# Side-chain changes in a minibinder against a DUF11 protein

The target was a DUF11 domain-containing protein from Psychrobacter.

Target sequence: MTAKHYLKIIMTTTIASIACFHSAQATDALKMELQAHKIIKNADGKARYVVASNAQSGETVQYRATYTNTINQPISDVAVTLPIPTNMTFTGEAKPKSAQATIDGKNYADIPLMRKINDKVVKVPLTEYKALRWNIKWLPANKLADVSLNTVIN

Starting minibinder sequence: SVEEIKEIIKKELKEIIEEKGLKNNPPQIFEEAYMLIVKYQSRGELNLPESAILDLLKETFEEVKKEIQ

A model of the two together, with the target as the first chain:
């Protein structure tokens, strides 16, 4: 009984992140929390994170996911995905910097994404980025991992 | 069906928006919508490829935004 319930929870988190993956480590105890905050620079140039209520065009929003391993075993090779709203543009800032990105929700590649046009390789405009993906290679028992991406409201 | 699940998700999302006071916080509404869709996908109630999950998310988010105006 208990094992089936925990399996569902881990599969939920894993499936949401990659659509086609799940693992026993991911289904048992991976707690996922998602947040969006507006980034405001103080007069001294330091960043402050506030609730994103009434955020306007030109303002920067950070999308953040926190994954907590709540079991007494490490979890490995968990892929996580953060989507980007269509009315926003990825700034190029992601943590960790190991993120991959997609323009179609199917194919992921290292940032910056590249495209070949008439024998020339050019950067894909950041406006076309639809989602970022990270691989959490190893998450120790009872520890957490954070991923984030920054956007600007169009 | 996916349409039936989408309507359930929209109803639950509106309840969350009311409970957490998110009416004027579209960025957080987007995250809540994603979390709900992930939940239903993991239960095997959607069974969609990731690209369709992302499309469903954008549809759900935009529709709920219009409906809570």
């Amino acid at each position: 009984m208990t094992a089936k319930h925990y399996l569902k929870i881990i599969m939920t988190t894993t499936i949401a992140s990659i659509a086609c993956f799940h693992s026993a480590q991911a289904t048992d105890a991976l707690k996922m929390e998602l947040q969006a905050h507006k980034i405001i620079k103080n007069a001294d140039g330091k960043a402050r994170y506030v609730v994103a209520s009434n955020a306007q065009s030109g303002e920067t929003v950070q999308y953040r996911a926190t994954y907590t391993n709540t079991i007494n075993q490490p979890i490995s090779d968990v892929a996580v995905t953060l989507p980007i709203p269509t009315n926003m543009t990825f700034t190029g800032e992601a943590k960790p910097k190991s993120a991959q990105a997609t323009i179609d929700g199917k194919n992921y590649a290292d940032i910056p994404l590249m495209r070949k046009i008439n024998d020339k390789v050019v950067k894909v405009p950041l406006t076309e980025y639809k989602a970022l993906r990270w691989n959490i290679k190893w998450l120790p028992a009872n520890k957490l991992a954070d991923v984030s991406l920054n956007t600007v409201i169009n | 069906s996916v349409e039936e699940i989408k309507e359930i998700i929209k109803k639950e999302l509106k309840e969350i928006i009311e409970e957490k006071g998110l009416k004027n916080n579209p960025p957080q509404i987007f995250e809540e919508a994603y979390m709900l869709i992930v939940k239903y996908q993991s239960r095997g109630e959607l069974n969609l490829p990731e690209s369709a999950i992302l499309d469903l998310l954008k549809e759900t988010f935009e529709e709920v935004k219009k409906e809570i105006q």

Every structure and binding outcome described here was computed, and none was measured.

## Round 1: S42K

Predicted binding was stronger with S42K, in the binder's second helix. Serine had made no lasting contact, whereas lysine hydrogen-bonded to the backbone of target L30, probably because its longer side chain could span the gap. Elsewhere, binder E50 gained a salt bridge with target R133, and binder L54 settled against target P83. This variant became the parent, the best design so far and the basis for further changes.

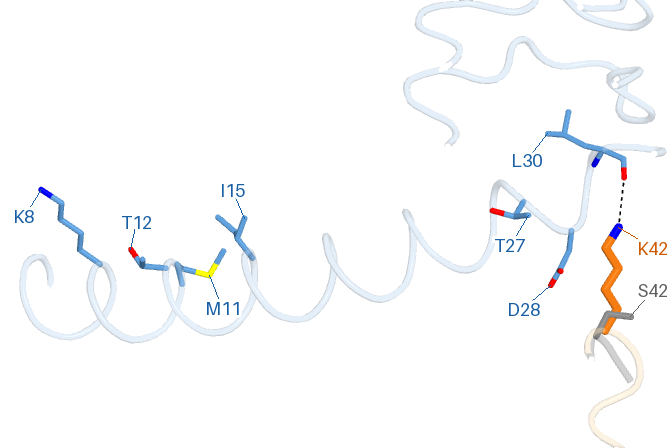
The S42K change, with the old side chain in gray, the new one in orange, and target residues including T27, D28 and L30 in blue. Throughout, dashed lines are the polar contacts of just the one model drawn; the text counts only contacts that most of the models share.

## Round 2: N24Y/K58E

The pair N24Y/K58E was expected to enhance affinity, and both changes were carried forward. Binder loop position 24 kept its backbone-to-backbone hydrogen bond with target N54. In the third helix, K58 had simply rested against target T86, while glutamate also hydrogen-bonded to that residue's side chain and backbone. Binder L54 lost its packing against target P83 and K130. The new bonds offered a plausible explanation for the gain, but neither change was tested alone.

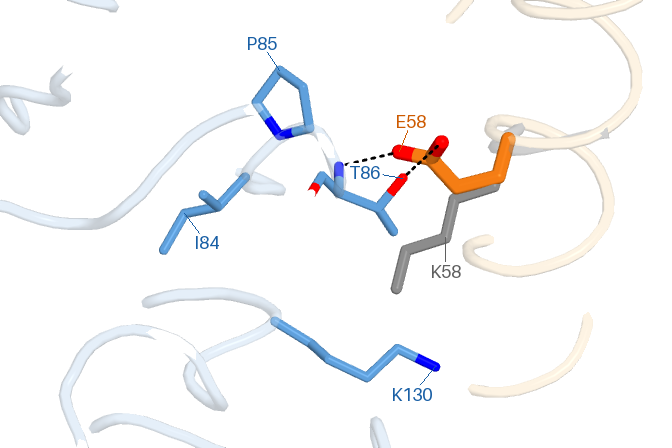
The K58E change beside target I84, P85, T86 and K130.

## Round 3: E50N

Computed binding went down sharply with E50N, and the parent was kept. From the binder's third helix, glutamate had hydrogen-bonded to target T81 and Y108 and lain against the tyrosine. Asparagine held no consistent contact, and the binder shifted on the target. The shorter, neutral side chain probably could not replace a carboxylate as a partner for these hydroxyl-bearing residues.

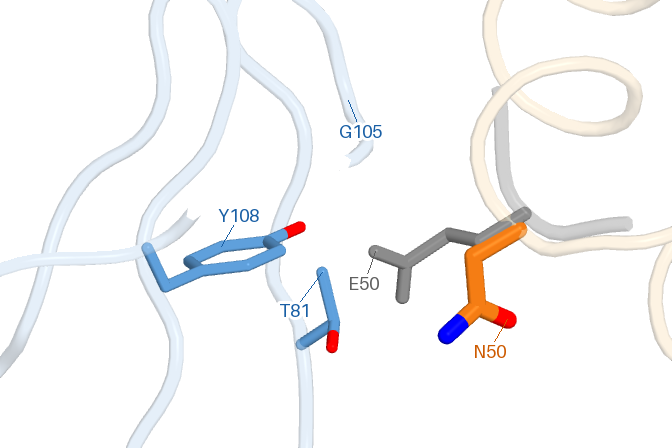
The E50N change with target T81, G105 and Y108.

## Round 4: E31F

E31F left the modelled interaction essentially unchanged and was not adopted. In the binder's second helix, glutamate had packed against target L34, Q35 and Y63 and hydrogen-bonded to the Q35 backbone. Phenylalanine kept the packing and reached target L82 but gave up the hydrogen bond, and binder K42 lost its bond to target L30. The added nonpolar contact may have roughly offset the polar losses.

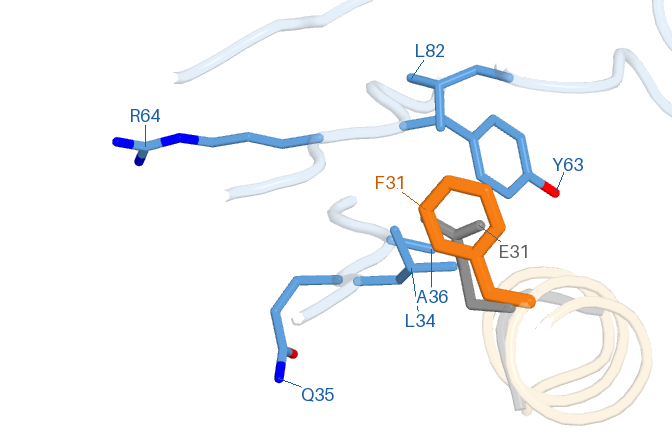
The E31F change among target residues including L34, Q35, Y63 and L82.

## Round 5: Y34F

Y34F was predicted to impair binding severely, so tyrosine stayed. Either ring, projecting from the binder's second helix, lay against target M32, L34 and P83, but only tyrosine could hydrogen-bond to the backbone of target T81. Since the two side chains differ only by a hydroxyl, that bond appeared to be an important anchor beside an otherwise nonpolar patch.

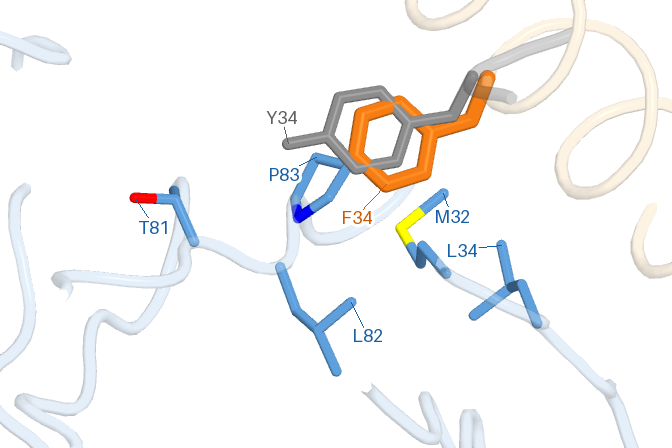
The Y34F change with target M32, L34, T81, L82 and P83.

## Round 6: P27F/Y34L

With P27F/Y34L, the modelled interaction became much weaker, and neither change was kept. The variant could not be placed reliably, leaving its contacts unknown. In the parent's second helix, P27 had nestled among target A52, V61, Y63 and M88, where phenylalanine may have been too bulky. Leucine at binder position 34 lacked both the ring and the hydroxyl of tyrosine. Losing the hydroxyl alone had already been costly, so the effect of P27F remained uncertain.

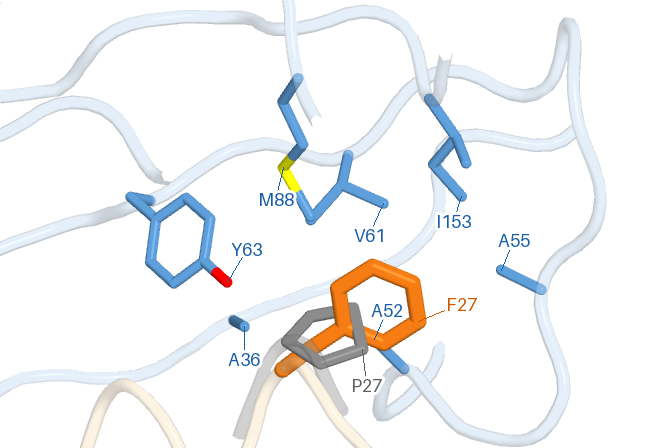
The P27F change with target residues including A52, V61, Y63 and M88.

## Round 7: N25S/E31D

Predicted binding was far weaker for N25S/E31D, and the parent stood. No dependable arrangement of the complex emerged. Previously, binder loop residue N25 had lain against target A52 and S53, while binder E31 had contacted target L34, Q35 and Y63. Both replacements shortened a side chain, and aspartate also tends to suit a helix less well than glutamate. Either change, or both, could have caused the loss.

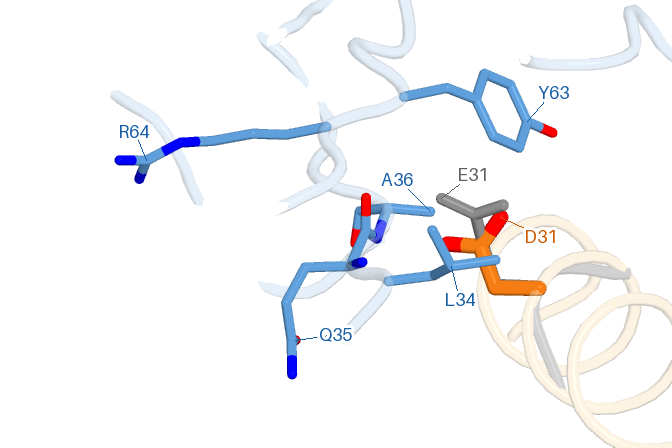
The E31D change, with the variant laid onto the parent's pose, near target L34, Q35, A36, Y63 and R64.

## Round 8: L57Q

L57Q was expected to reduce affinity greatly and was set aside. Leucine in the binder's third helix had packed against target P83, whereas the glutamine variant had no trustworthy placement. A proline ring offers a nonpolar surface, so a polar amide was probably a poor partner for it, although an effect on the binder's own fold was also possible.

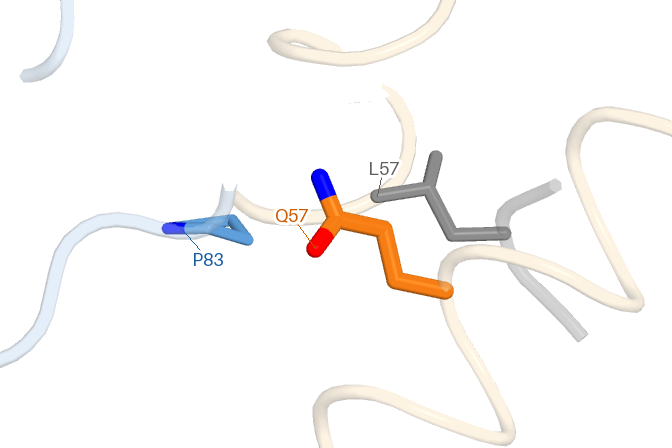
The L57Q change beside target P83.

## Round 9: L54F

Computed binding held about level with L54F, and the parent retained leucine. That third-helix residue had only grazed target P83, G105 and A131. Phenylalanine packed against them and against target T81, while binder Y34 lost contact with target M32. There seemed to be room for a larger side chain, but filling it brought no clear predicted benefit.

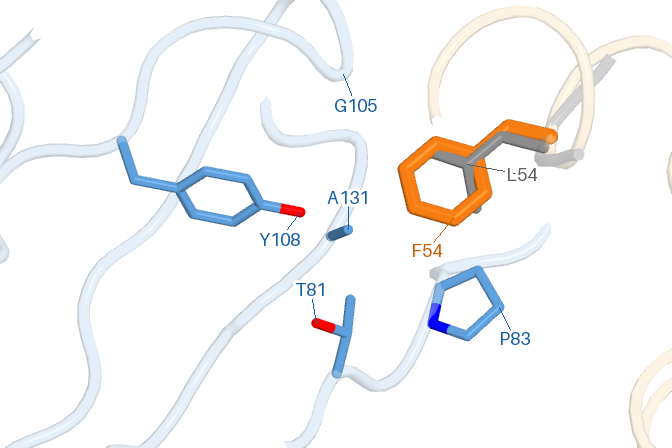
The L54F change among target T81, P83, G105, Y108 and A131.

## Round 10: F30L

The modelled interaction weakened greatly with F30L, which was not carried forward. From the binder's second helix, phenylalanine had covered target P83, I84 and P85. The leucine variant could not be positioned with any certainty. In this parent, the broad aromatic ring may have supplied packing that the smaller side chain could not match.

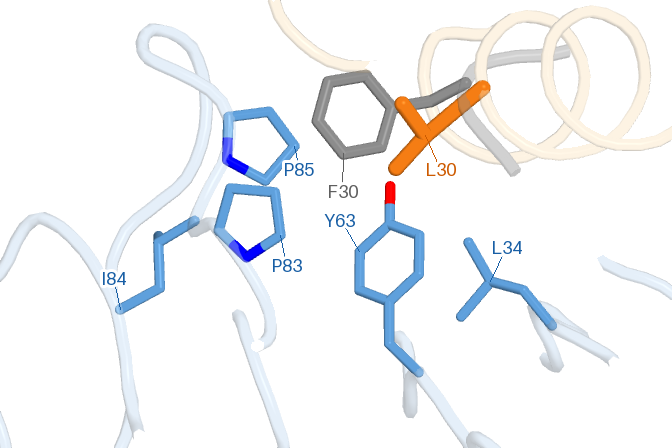
The F30L change with target L34, Y63, P83, I84 and P85.

## Round 11: M35S

M35S made predicted binding much weaker, and methionine was retained. Its flexible side chain had extended from the binder's second helix across target strand residues E33 and L34, while serine only brushed the latter. Binder Q28 also lost its hydrogen bond to the backbone of target L34. Serine was probably too short and polar to cover this stretch of strand.

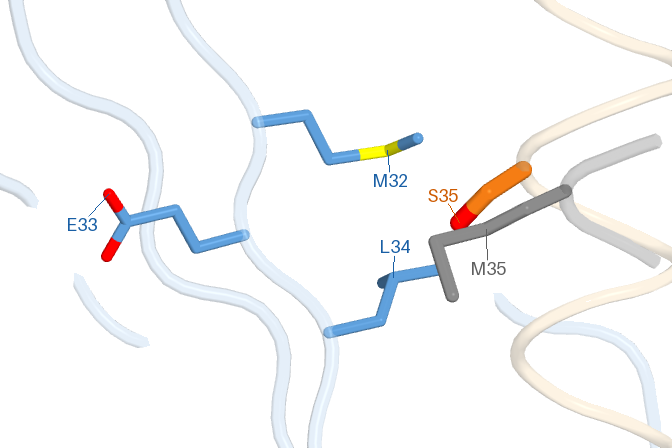
The M35S change alongside target M32, E33 and L34.

## Round 12: N25I

Computed binding fell steeply with N25I, leaving the parent in place. Isoleucine did not maintain asparagine's contacts with target A52 and S53, and the binder moved. Binder Y24 lost its backbone bond with target N54, and binder Q28 lost its bonds to the backbone of target L34 and A36. New packing by binder E31 and M35 did not compensate. A side chain branched close to the backbone may have disfavored the loop shape that asparagine allowed.

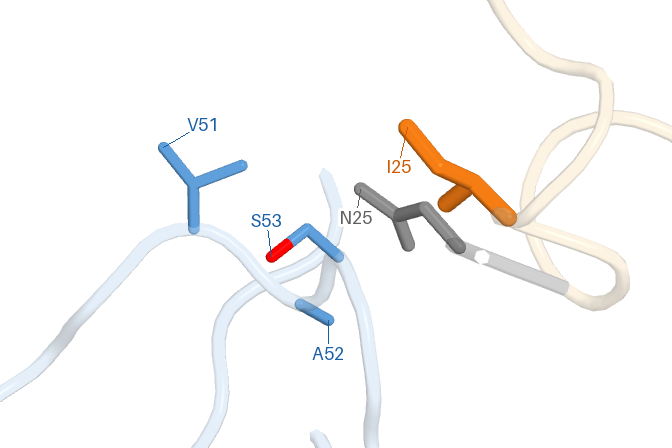
The N25I change near target V51, A52 and S53.

## Round 13: E31A

E31A was predicted to improve binding, and this variant became the parent. Alanine still touched target L34 and Y63, although the packing and hydrogen bond with target Q35 disappeared. The backbone of binder P27 now hydrogen-bonded to target Y63 in place of a packing contact, while binder M35 reached target M32 and binder E50 packed against target T81.

A small, helix-favoring residue may have seated the helix better while removing a charge from a largely nonpolar site. That reading also fitted the other variants, since phenylalanine removed the charge but added bulk, and aspartate kept the charge.

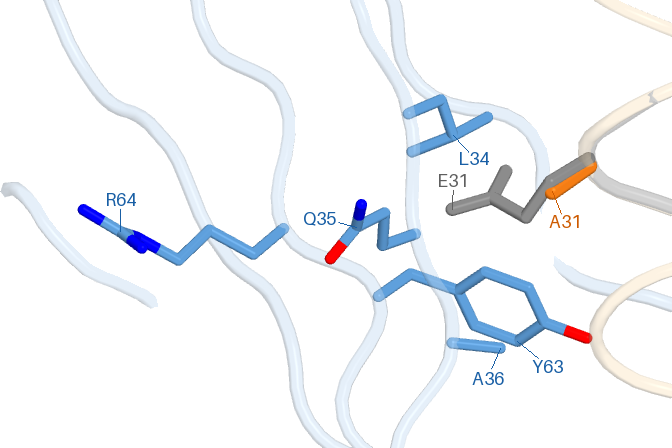
The E31A change with target L34, Q35, A36, Y63 and R64.

## Round 14: Y24D

Y24D made no appreciable difference to expected affinity, so the parent kept tyrosine. Aspartate preserved the binder loop's backbone-to-backbone hydrogen bond with target N54. The tolerance for such unlike side chains suggested that this position worked mainly through its backbone. It also hinted, without proving it, that K58E had mattered more in round 2.

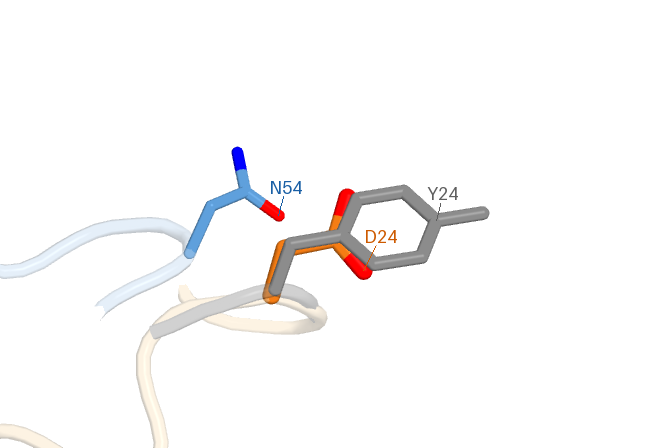
The Y24D change beside target N54.

## Round 15: F30L/K42S

Predicted binding stayed about the same with F30L/K42S, and the pair was not adopted. Leucine retained contact with target Y63 and P85 but lost P83 and I84, while binder L54 gained packing against target P83. Serine gave up lysine's contact with target D28 and its bond to the backbone of target L30, only skimming target T27.

The result contrasted with rounds 1 and 10, which had favored lysine and phenylalanine. With A31 present, the interface may have depended less on either residue, though the contacts did not fully explain this tolerance.

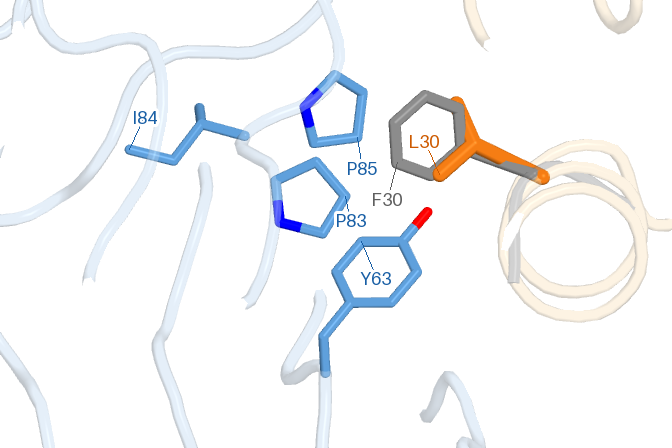
The F30L change against target Y63, P83, I84 and P85.

## Round 16: F30V

With F30V, computed binding was little changed, and the parent was retained. Of phenylalanine's target partners, Y63, P83, I84 and P85, valine kept only P85. Binder E58 lost its hydrogen bonds to target T86, but binder L54 gained packing against target P83 and A131, perhaps in compensation. This supported the inference that binder position 30 could accept a smaller nonpolar residue once A31 was present.

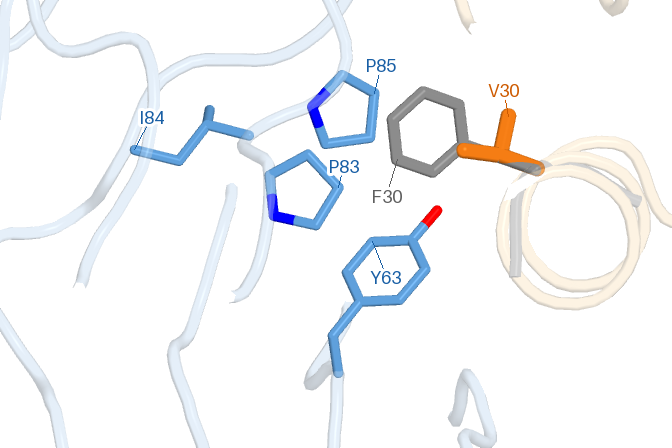
The F30V change with target Y63, P83, I84 and P85.

## The best design

The best design was the parent established in round 13, carrying N24Y/E31A/S42K/K58E. Its predicted binding was far stronger than that of the starting design, and its interface was modelled with confidence.

Final sequence: SVEEIKEIIKKELKEIIEEKGLKYNPPQIFAEAYMLIVKYQKRGELNLPESAILDLLEETFEEVKKEIQ

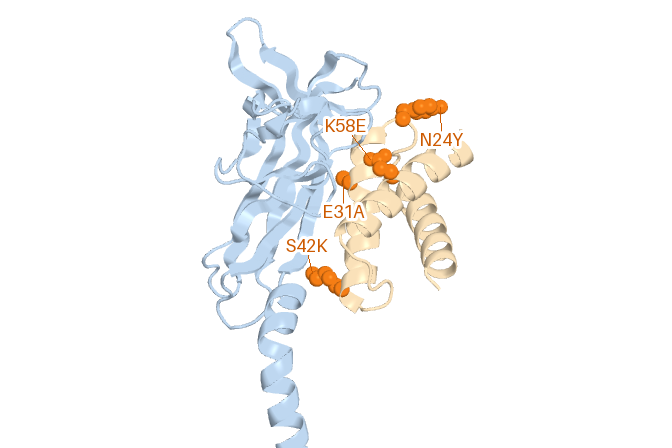
The whole final complex, with the target in pale blue, the binder in pale orange, and side chains that differ from the start as orange spheres.

## What this target wants from a binder

The predictions favored nonpolar coverage of target M32, L34, Y63 and P83, secured by well-placed hydrogen bonds. The clearest preferences on the binder were tyrosine at 34 to reach the backbone of target T81, glutamate at 50 for target T81 and Y108, hydrophobic methionine at 35 and leucine at 57, and asparagine at loop position 25. Small, uncharged alanine fared best at 31. Binder P27 and Q28 also contacted the target, but neither was varied alone.

Lysine at binder position 42 and glutamate at 58 offered further hydrogen bonds, although the first seemed dispensable in a later variant and the second was introduced only in a pair. Position 24 tolerated dissimilar side chains, and extra bulk at 54 brought no advantage. Phenylalanine was the safest residue at 30, with smaller hydrophobic ones tolerated only in designs containing A31.

The predictions argued against removing the binder's hydroxyl at 34, using a shorter, neutral residue at 50, placing polar side chains at 35 or 57, or putting isoleucine at 25.